The target was a segment of a Lysinibacillus ATPase of the T2SS/T4P/T4SS family, and the binder was an antibody Fv.

Target sequence: MQNFETVVEQKCEQLLLKAYNFGASDILLVPESVHYRIYFRKYDRLLHAGELPHDLAERMISFYKFLAALDISERRKPHLYN

Starting design: VH: EVKLEESGGGLVQPGGSMKLSCAASGFTSFPLLFDWVRQSPEKGLEWVAEILKILGRYAIHYAESVKGRFTVSRDDSKSSVYLQMNSLRAEDTGIYYCSGGMGSYWGQGTLVTVSA VL: QVVLTQSPGIMSASPGEKVTITCSASSSISDVYWFQQKPGTSPKLWIYSTSNLESGVPARFRGSGSGTSYSLTISRMEAEDAATYYCQQRSSRPTTFGGGTKLEIK

Backbone model:
């Protein structure tokens, strides 16, 4: 089986889409000792949405920082926190 | 093995036009963000343009020095990115790189020489 | 646009020396990326988002900084580290590079 490089950008897009479909206002990437933990916030509730290895999470965070620097005026877009 | 390969460079007269191509291969999914970056001895690395496709939407930006003269585009069905360069000037001379993944992937570069 | 000023432009270091290369931004930015380039080759991502080493980068490299002041440090210079290093910011449009620092081995 051919090894394929996972495109970090595609994972970022997939996570955004999941958050939108859930109706989340925010995505939280919280560093822990062995991984990052993902939460979606909707109203005053947090949903545990999974985990990411540290290296992947750091690359995803850097891409999200780049996306946030794009002046996109969308009111219902989830916000990234870490 | 992932690979980016630029083509289309060469010699061109000032005021002329040229189209560069960047072919992507070996990726599981075609990258969302591509940059064109050029290099000359005088200026070092110089960012030229970016093209992003995310959630069905496009964001395209250009360096001020090329705005209005260069057009970046992508064709996901051909796994390719393009740079159409018009009204070329001597200062546009350099090696042009296609870069993806926020600098994780680079092609070998294609030389563009603008000279009378 | 944000101007990145790298210092020094050229430097030499003996094997085992500590090396520090700086990248100063004309206004506050959130992070920088570092690229290594050797003659006749394409740039390589070396450090992403200020402090994260790209895969395969030796642990003797370190990135740090915030606001307008960023640096790349080599704890112990090796001959293979001789290259030109560029910083880049993507926090403020347009994306910009520093002018580069050529690091030579003595």
């Amino acid at each position: 089986m051919q090894n394929f490089e996972t495109v970090v950008e595609q994972k970022c897009e997939q996570l955004l889409l999941k958050a939108y479909n859930f109706g989340a206002s925010d995505i939280l990437l919280v560093p822990e000792s062995v991984h990052y933990r993902i939460y979606f916030r909707k109203y005053d509730r947090l949903l545990h949405a999974g985990e990411l290895p540290h290296d992947l999470a750091e690359r995803m965070i850097s891409f999200y920082k780049f996306l946030a620097a794009l002046d996109i005026s969308e009111r219902r877009k989830p916000h990234l926190y870490n | 093995e992932v690979k980016l390969e630029e083509s289309g460079g060469g010699l061109v007269q000032p005021g002329g036009s040229m189209k560069l191509s960047c072919a992507a291969s070996g990726f599981t999914s075609f990258p969302l963000l591509f940059d064109w970056v050029r290099q000359s001895p005088e200026k070092g690395l110089e960012w030229v343009a970016e093209i992003l496709k995310i959630l069905g939407r496009y964001a395209i930006h250009y360096a001020e020095s090329v705005k209005g003269r260069f057009t970046v585009s992508r064709d996901d069905s051909k796994s390719s990115v393009y740079l159409q360069m018009n009204s070329l000037r001597a200062e546009d001379t350099g090696i042009y790189y296609c870069s993806g993944g926020m600098g994780s992937y680079w092609g070998q570069g294609t030389l563009v020489t603008v000279s009378a | 646009q944000v101007v990145l000023t790298q210092s020094p432009g050229i430097m030499s270091a003996s094997p085992g020396e500590k090396v520090t290369i700086t990248c100063s931004a004309s206004s506050s930015i959130s992070d920088v990326y570092w690229f290594q380039q050797k003659p006749g080759t394409s740039p390589k991502l070396w450090i992403y988002s200020t402090s994260n080493l790209e895969s395969g980068v030796p642990a003797r490299f370190r990135g740090s900084g915030s606001g307008t002041s960023y640096s790349l440090t080599i704890s112990r210079m090796e001959a293979e580290d001789a290259a030109t290093y560029y910083c880049q910011q993507r926090s403020s449009r347009p994306t910009t590079f520093g002018g580069g620092t050529k690091l030579e081995i003595k």

The site was largely helical. An N-terminal stretch presented the polar side chains of Glu5, Glu9, Gln10 and Glu13, while a second stretch ran from the charged Glu58 and Arg59 to the hydrophobic Phe63, Phe66, Leu67 and Leu70. Binder residues carry the prefix H: (heavy chain) or L: (light chain), target residues have none, and numbering is sequential along each chain. All structures and binding outcomes here were predicted in silico, not measured. Each design was made from the running best and compared with it.

## Design 1

H:Phe30→Tyr left predicted binding unchanged. Both residues hydrogen-bonded to Gln10 through the CDR-H1 backbone, so the added hydroxyl brought no new interaction. H:Leu33 lost its contact with Phe63 at no evident cost. The starting design remained the running best.

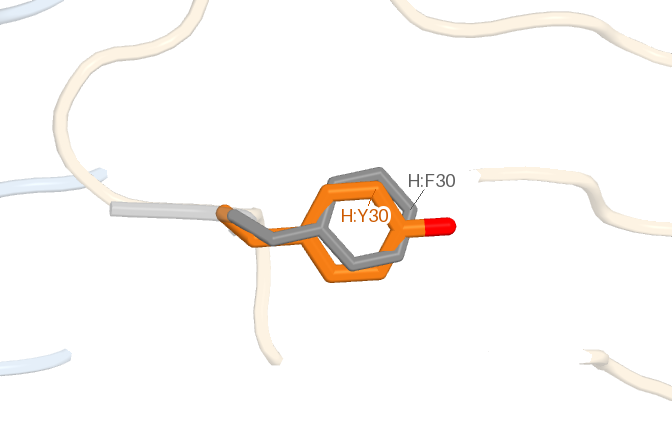
H:Phe30→Tyr, with the old side chain gray and the new one orange; target residues are blue in close-ups, but none is near enough to be drawn here. Here and below, any dashes link polar atoms that lie close in one sampled model; only those that persist from model to model count as bonds in the text.

## Design 2

H:Glu50→Phe came out ahead in the prediction. The glutamate in CDR-H2 had rested against Phe66, and the phenylalanine kept that contact while also reaching Leu70. Burying a carboxylate against nonpolar side chains is costly, so the gain plausibly came from removing the charge and covering more of the hydrophobic patch. This design became the running best.

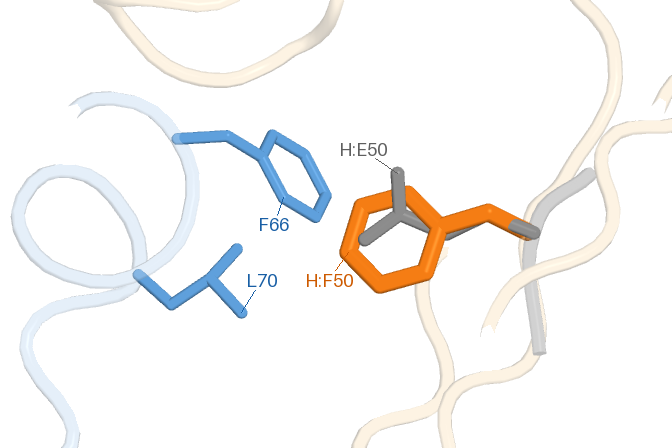
H:Glu50→Phe with target Phe66 and Leu70.

## Design 3

With H:Leu33→Tyr + L:Ser49→Tyr, computed binding went down sharply. In CDR-H1, the leucine had contacted both Phe63 and Phe66; the tyrosine retained only Phe66, though it formed a backbone hydrogen bond to Glu9. In CDR-L2, the serine had only grazed Ser62 and Lys65, whereas its replacement lay against Glu58, Ile61, Ser62 and Lys65 and hydrogen-bonded to the lysine.

Elsewhere, the hydrogen bonds from H:Thr28 to Asn3 and from the H:Leu32 backbone to Glu9 disappeared. The bulkier rings may have disturbed the fit, but neither edit was tested alone, and both were discarded.

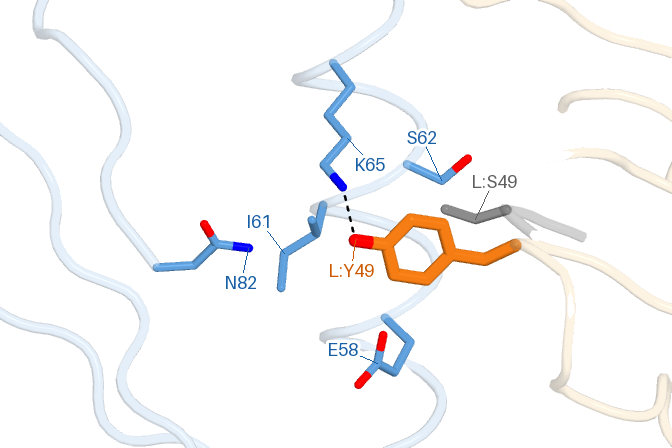
L:Ser49→Tyr with target Glu58, Ile61, Ser62, Lys65 and Asn82.

## Design 4

Predicted binding was about the same after H:Thr28→Tyr + H:Leu55→Ser. The CDR-H1 tyrosine gave up the threonine's hydrogen bond to Asn3 and only brushed Met1, Thr6 and Val7. The CDR-H2 serine preserved the backbone hydrogen bond to Glu13, but exchanged the leucine's packing with Glu13, Leu16 and Leu17 for a hydrogen bond to Lys77. Either both positions were tolerant or the effects cancelled. Neither edit was kept.

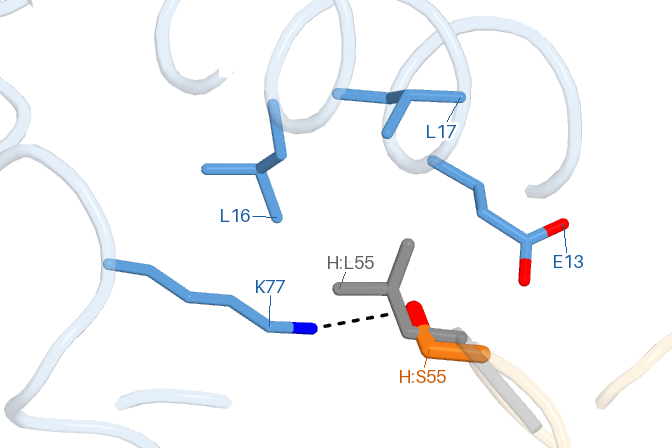
H:Leu55→Ser with target Glu13, Leu16, Leu17 and Lys77.

## Design 5

H:Ser29→Val made no appreciable difference to computed binding. Serine and valine both sat against Gln10, suggesting that this CDR-H1 position accepted a small side chain whether polar or not. The serine was retained.

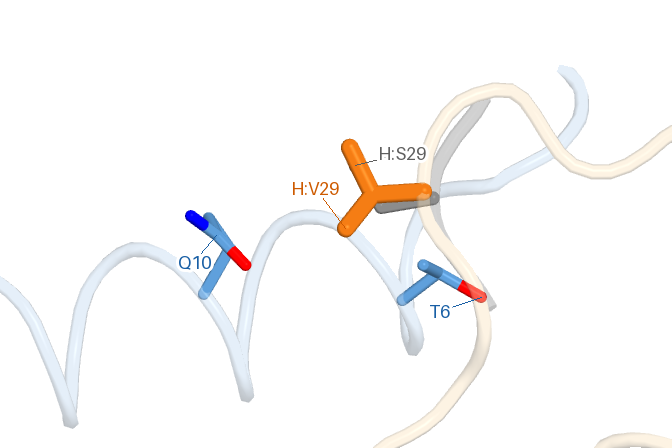
H:Ser29→Val with target Thr6 and Gln10.

## Design 6

L:Ser55→Arg was predicted to boost binding. The CDR-L2 serine had made only marginal contact with Arg59, and the longer arginine extended loosely to Met1, Gln2 and Glu5 as well. H:Leu33 gained a backbone hydrogen bond to Glu9, and H:Tyr105 gained contact with Thr6 and a hydrogen bond to its backbone. The H:Thr28 bond to Asn3 and the H:Ser104 contact with Glu5 were lost.

The arginine formed no firm interaction in this model, but a positive charge near Glu5 may have helped to seat the target's N-terminal end. This design became the running best.

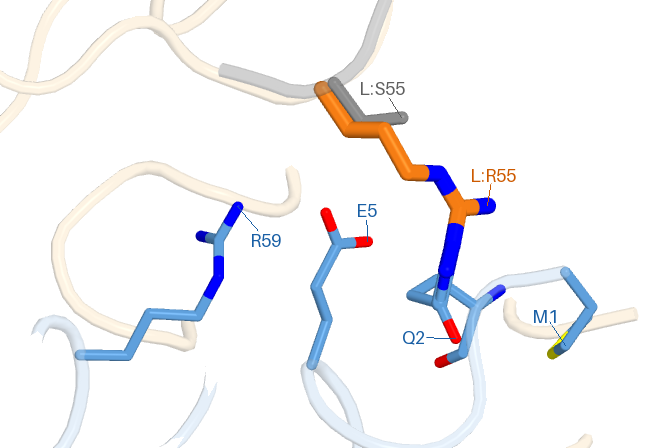
L:Ser55→Arg with target Met1, Gln2, Glu5 and Arg59.

## Design 7

H:Leu52→His came out far behind in the prediction. The CDR-H2 leucine had sat lightly over Phe63, Phe66, Leu67 and Leu70, while the histidine pressed more closely against Phe63 and Leu67. That placed a polar imidazole in nonpolar surroundings with no hydrogen bond to the target, a likely source of the penalty. H:Tyr105 also lost its interactions with Thr6, and H:Ser29 switched from packing to hydrogen bonding with Gln10. The leucine was kept.

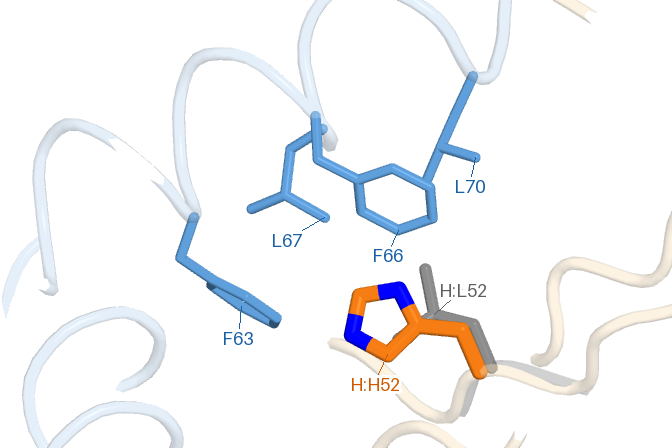
H:Leu52→His with target Phe63, Phe66, Leu67 and Leu70.

## Design 8

Predicted binding was reduced by H:Leu52→Ile + L:Arg55→Ser. The isoleucine stayed nonpolar and made firmer contact with Phe63 and Leu70 than the leucine had. The serine withdrew from the N-terminal residues, and the H:Leu33 and H:Tyr105 interactions gained in design 6 vanished as H:Ser104 returned to Glu5. Undoing that earlier edit could have accounted for the decline, so the isoleucine's own effect remained uncertain. Neither edit was carried forward.

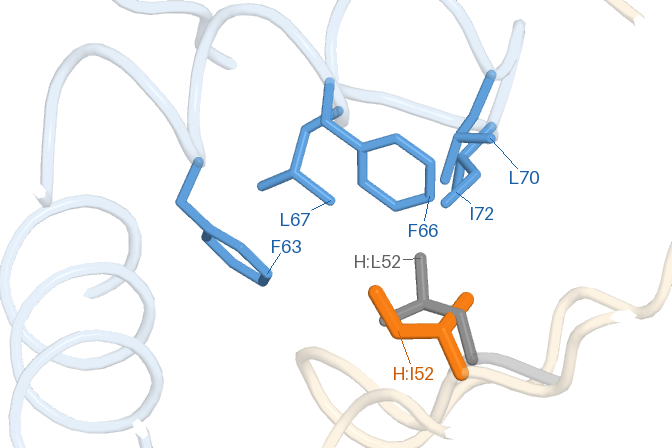
H:Leu52→Ile with target Phe63, Phe66, Leu67, Leu70 and Ile72.

## Design 9

H:Phe30→Leu + H:Gly101→Phe came out level with the running best in the prediction. The leucine lost the backbone hydrogen bond to Gln10 and had no persistent target contact. In CDR-H3, the glycine had scarcely reached Glu9, whereas the phenylalanine covered Glu5, Thr6 and Glu9.

H:Phe27 gained contact with Thr6, H:Ser104 with Glu5, and L:Arg55 hydrogen-bonded to Asn3, but H:Tyr105 lost its bonds to the backbone of Glu5 and Thr6. Gains and losses may have balanced. The running best was unchanged.

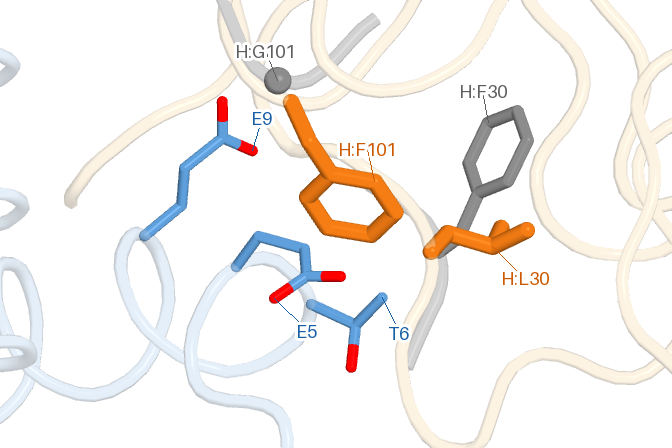
H:Gly101→Phe and H:Phe30→Leu with target Glu5, Thr6 and Glu9.

## Design 10

H:Ser104→Glu was expected to hurt binding. The CDR-H3 serine had been at the fringe of Arg59; the glutamate approached Val8 too, but formed no salt bridge with the arginine. Since this position had contacted Glu5 in other designs, an unpaired negative charge probably suited it poorly. H:Leu33 also lost Phe63, and contacts shifted across H:Phe27, H:Thr28 and H:Ser29. The edit was dropped.

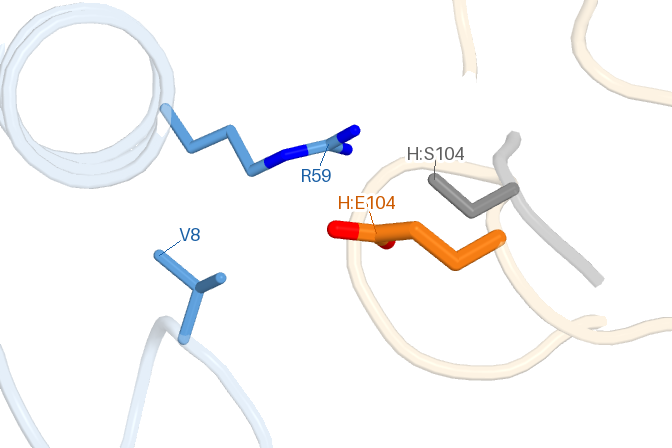
H:Ser104→Glu with target Val8 and Arg59.

## Design 11

Computed binding held steady with L:Ser91→Ala. Both residues made only glancing contact with Ala69, so the CDR-L3 hydroxyl appeared to contribute little. H:Ser104 regained Glu5 and H:Arg57 moved away from the similarly charged Arg76, without a net benefit. The edit was not adopted.

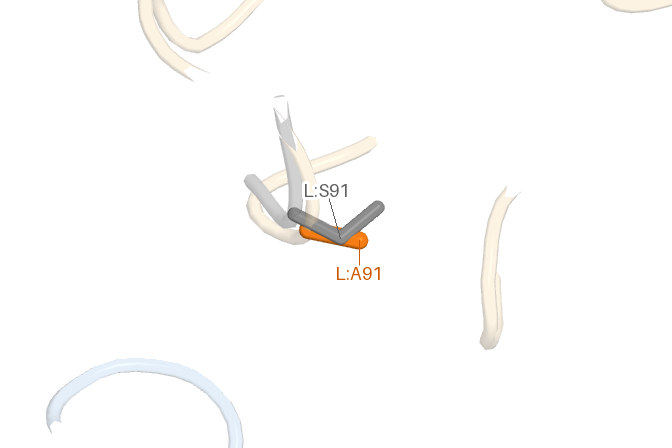
L:Ser91→Ala, with no target residue near enough to be drawn.

## Design 12

L:Arg55→Ser + L:Thr95→Ser was predicted to diminish binding. Neither threonine nor serine at L:95, in CDR-L3, engaged the target consistently. Serine at L:55 again reached only Arg59, and the same H:Leu33 and H:Tyr105 interactions were lost as in design 8. The repeated pattern pointed to removal of the arginine as the likelier cause. Both edits were discarded.

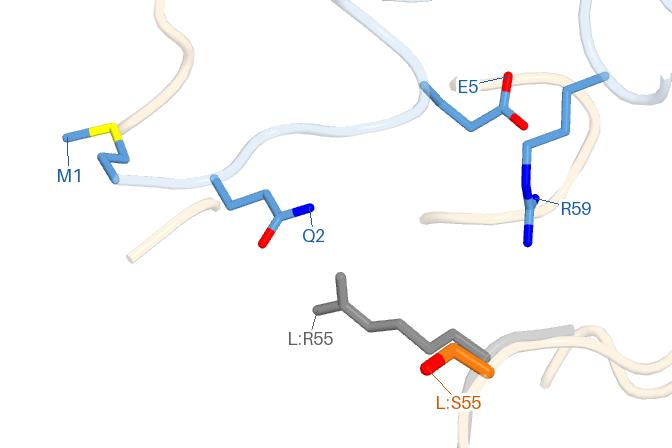
L:Arg55→Ser with target Met1, Gln2, Glu5 and Arg59.

## Design 13

L:Arg55→Pro came out behind in the prediction. Like serine, proline only skirted Arg59 and fell short of Met1, Gln2 and Glu5. H:Leu33 lost its backbone bond to Glu9, L:Tyr48 lost its bond to Asp55, and H:Tyr105 shifted its packing from Thr6 to Asn3. This single edit supported the inference that the arginine's length, charge or both mattered, and the arginine stayed.

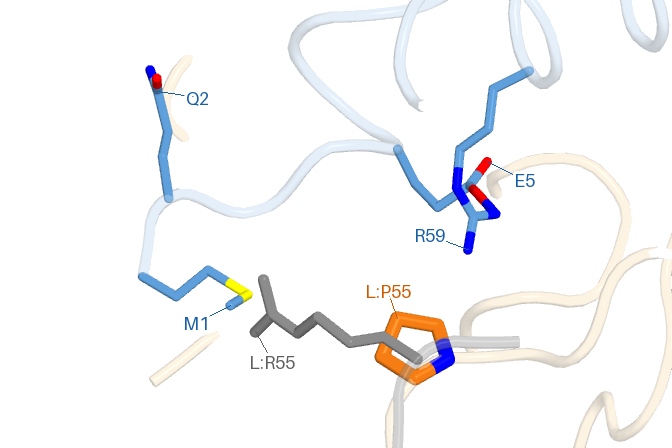
L:Arg55→Pro with target Met1, Gln2, Glu5 and Arg59.

## Design 14

With H:Ile54→Phe + H:Gly101→Val, computed binding went up. The CDR-H2 isoleucine had contacted Glu13 and Leu67; the phenylalanine added Cys12, Leu16 and Phe63, spanning both helical stretches. The valine turned the glycine's faint contact with Glu9 into close packing. H:Ser104 regained Glu5, while H:Tyr105 lost its Thr6 contact and its bonds to the target backbone, which were evidently dispensable here.

Fuller nonpolar packing was a plausible explanation, although the credit could not be divided between the edits. This design became the running best.

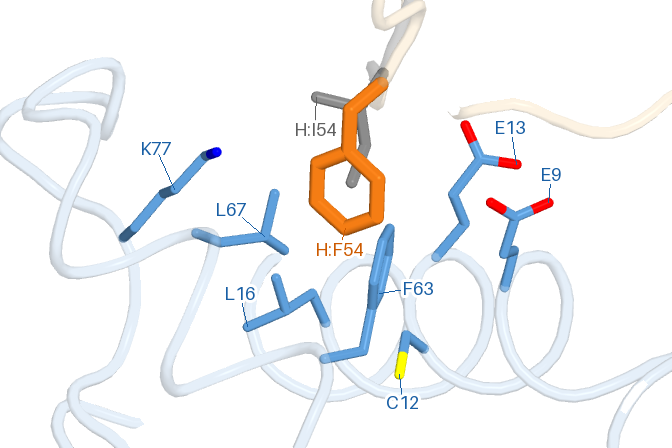
H:Ile54→Phe with target Glu9, Cys12, Glu13, Leu16, Phe63, Leu67 and Lys77.

## Design 15

L:Glu54→Asp had no clear effect on predicted binding. The shorter acid preserved both the salt bridge from CDR-L2 to Arg59 and the potentially repulsive proximity to Glu5. The glutamate was retained.

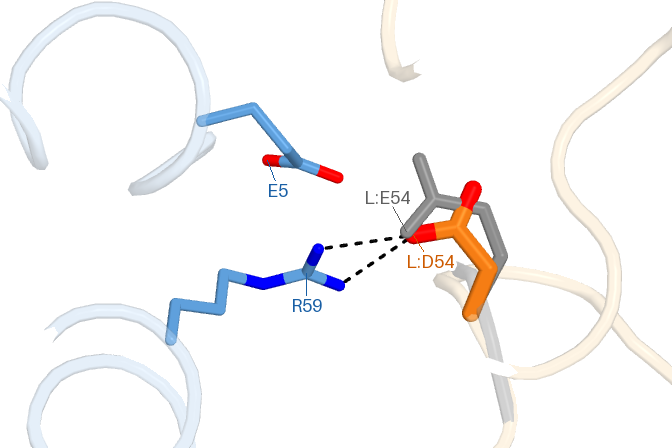
L:Glu54→Asp with target Glu5 and Arg59.

## Final design and target preferences

Design 14 was the best overall, carrying H:Glu50→Phe + H:Ile54→Phe + H:Gly101→Val + L:Ser55→Arg. It came out far ahead of the starting design in the prediction, with a confidently modelled interface.

Final design: VH: EVKLEESGGGLVQPGGSMKLSCAASGFTSFPLLFDWVRQSPEKGLEWVAFILKFLGRYAIHYAESVKGRFTVSRDDSKSSVYLQMNSLRAEDTGIYYCSGVMGSYWGQGTLVTVSA VL: QVVLTQSPGIMSASPGEKVTITCSASSSISDVYWFQQKPGTSPKLWIYSTSNLERGVPARFRGSGSGTSYSLTISRMEAEDAATYYCQQRSSRPTTFGGGTKLEIK

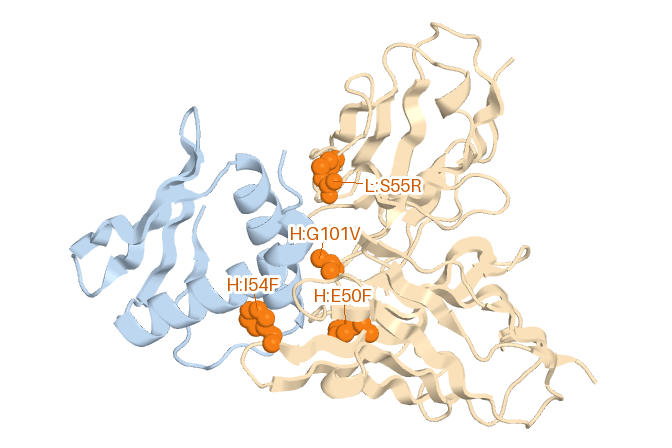
The final complex, with the target pale blue, the binder pale orange and side chains that differ from the start as orange spheres.

The predictions favored nonpolar coverage of Phe63, Phe66, Leu67 and Leu70. Phenylalanine at H:50 suited Phe66 and Leu70, alongside H:Leu33, H:Leu52 and H:Met102. Phenylalanine at H:54, reaching across to Cys12 and Leu16, was favored in combination with valine at H:101 against Glu9.

Around this core, the modelled interface relied on backbone hydrogen bonds from H:Leu32 and H:Leu33 to Glu9 and from H:Leu55 to Glu13. Arginine was preferred at L:55, where in the final model it formed a salt bridge with Glu5 and a hydrogen bond with Asn3. Either acid at L:54 paired with Arg59, and conservative or small substitutions at H:29, H:30 and L:91 changed little.

The predictions disfavored charged or polar side chains against the hydrophobic patch (glutamate at H:50, histidine at H:52), glutamate at H:104, serine or proline at L:55, and tyrosines introduced together at H:33 and L:49. Added contacts did not by themselves improve predicted binding; the favored side chains generally matched the polarity and charge of the surface they faced.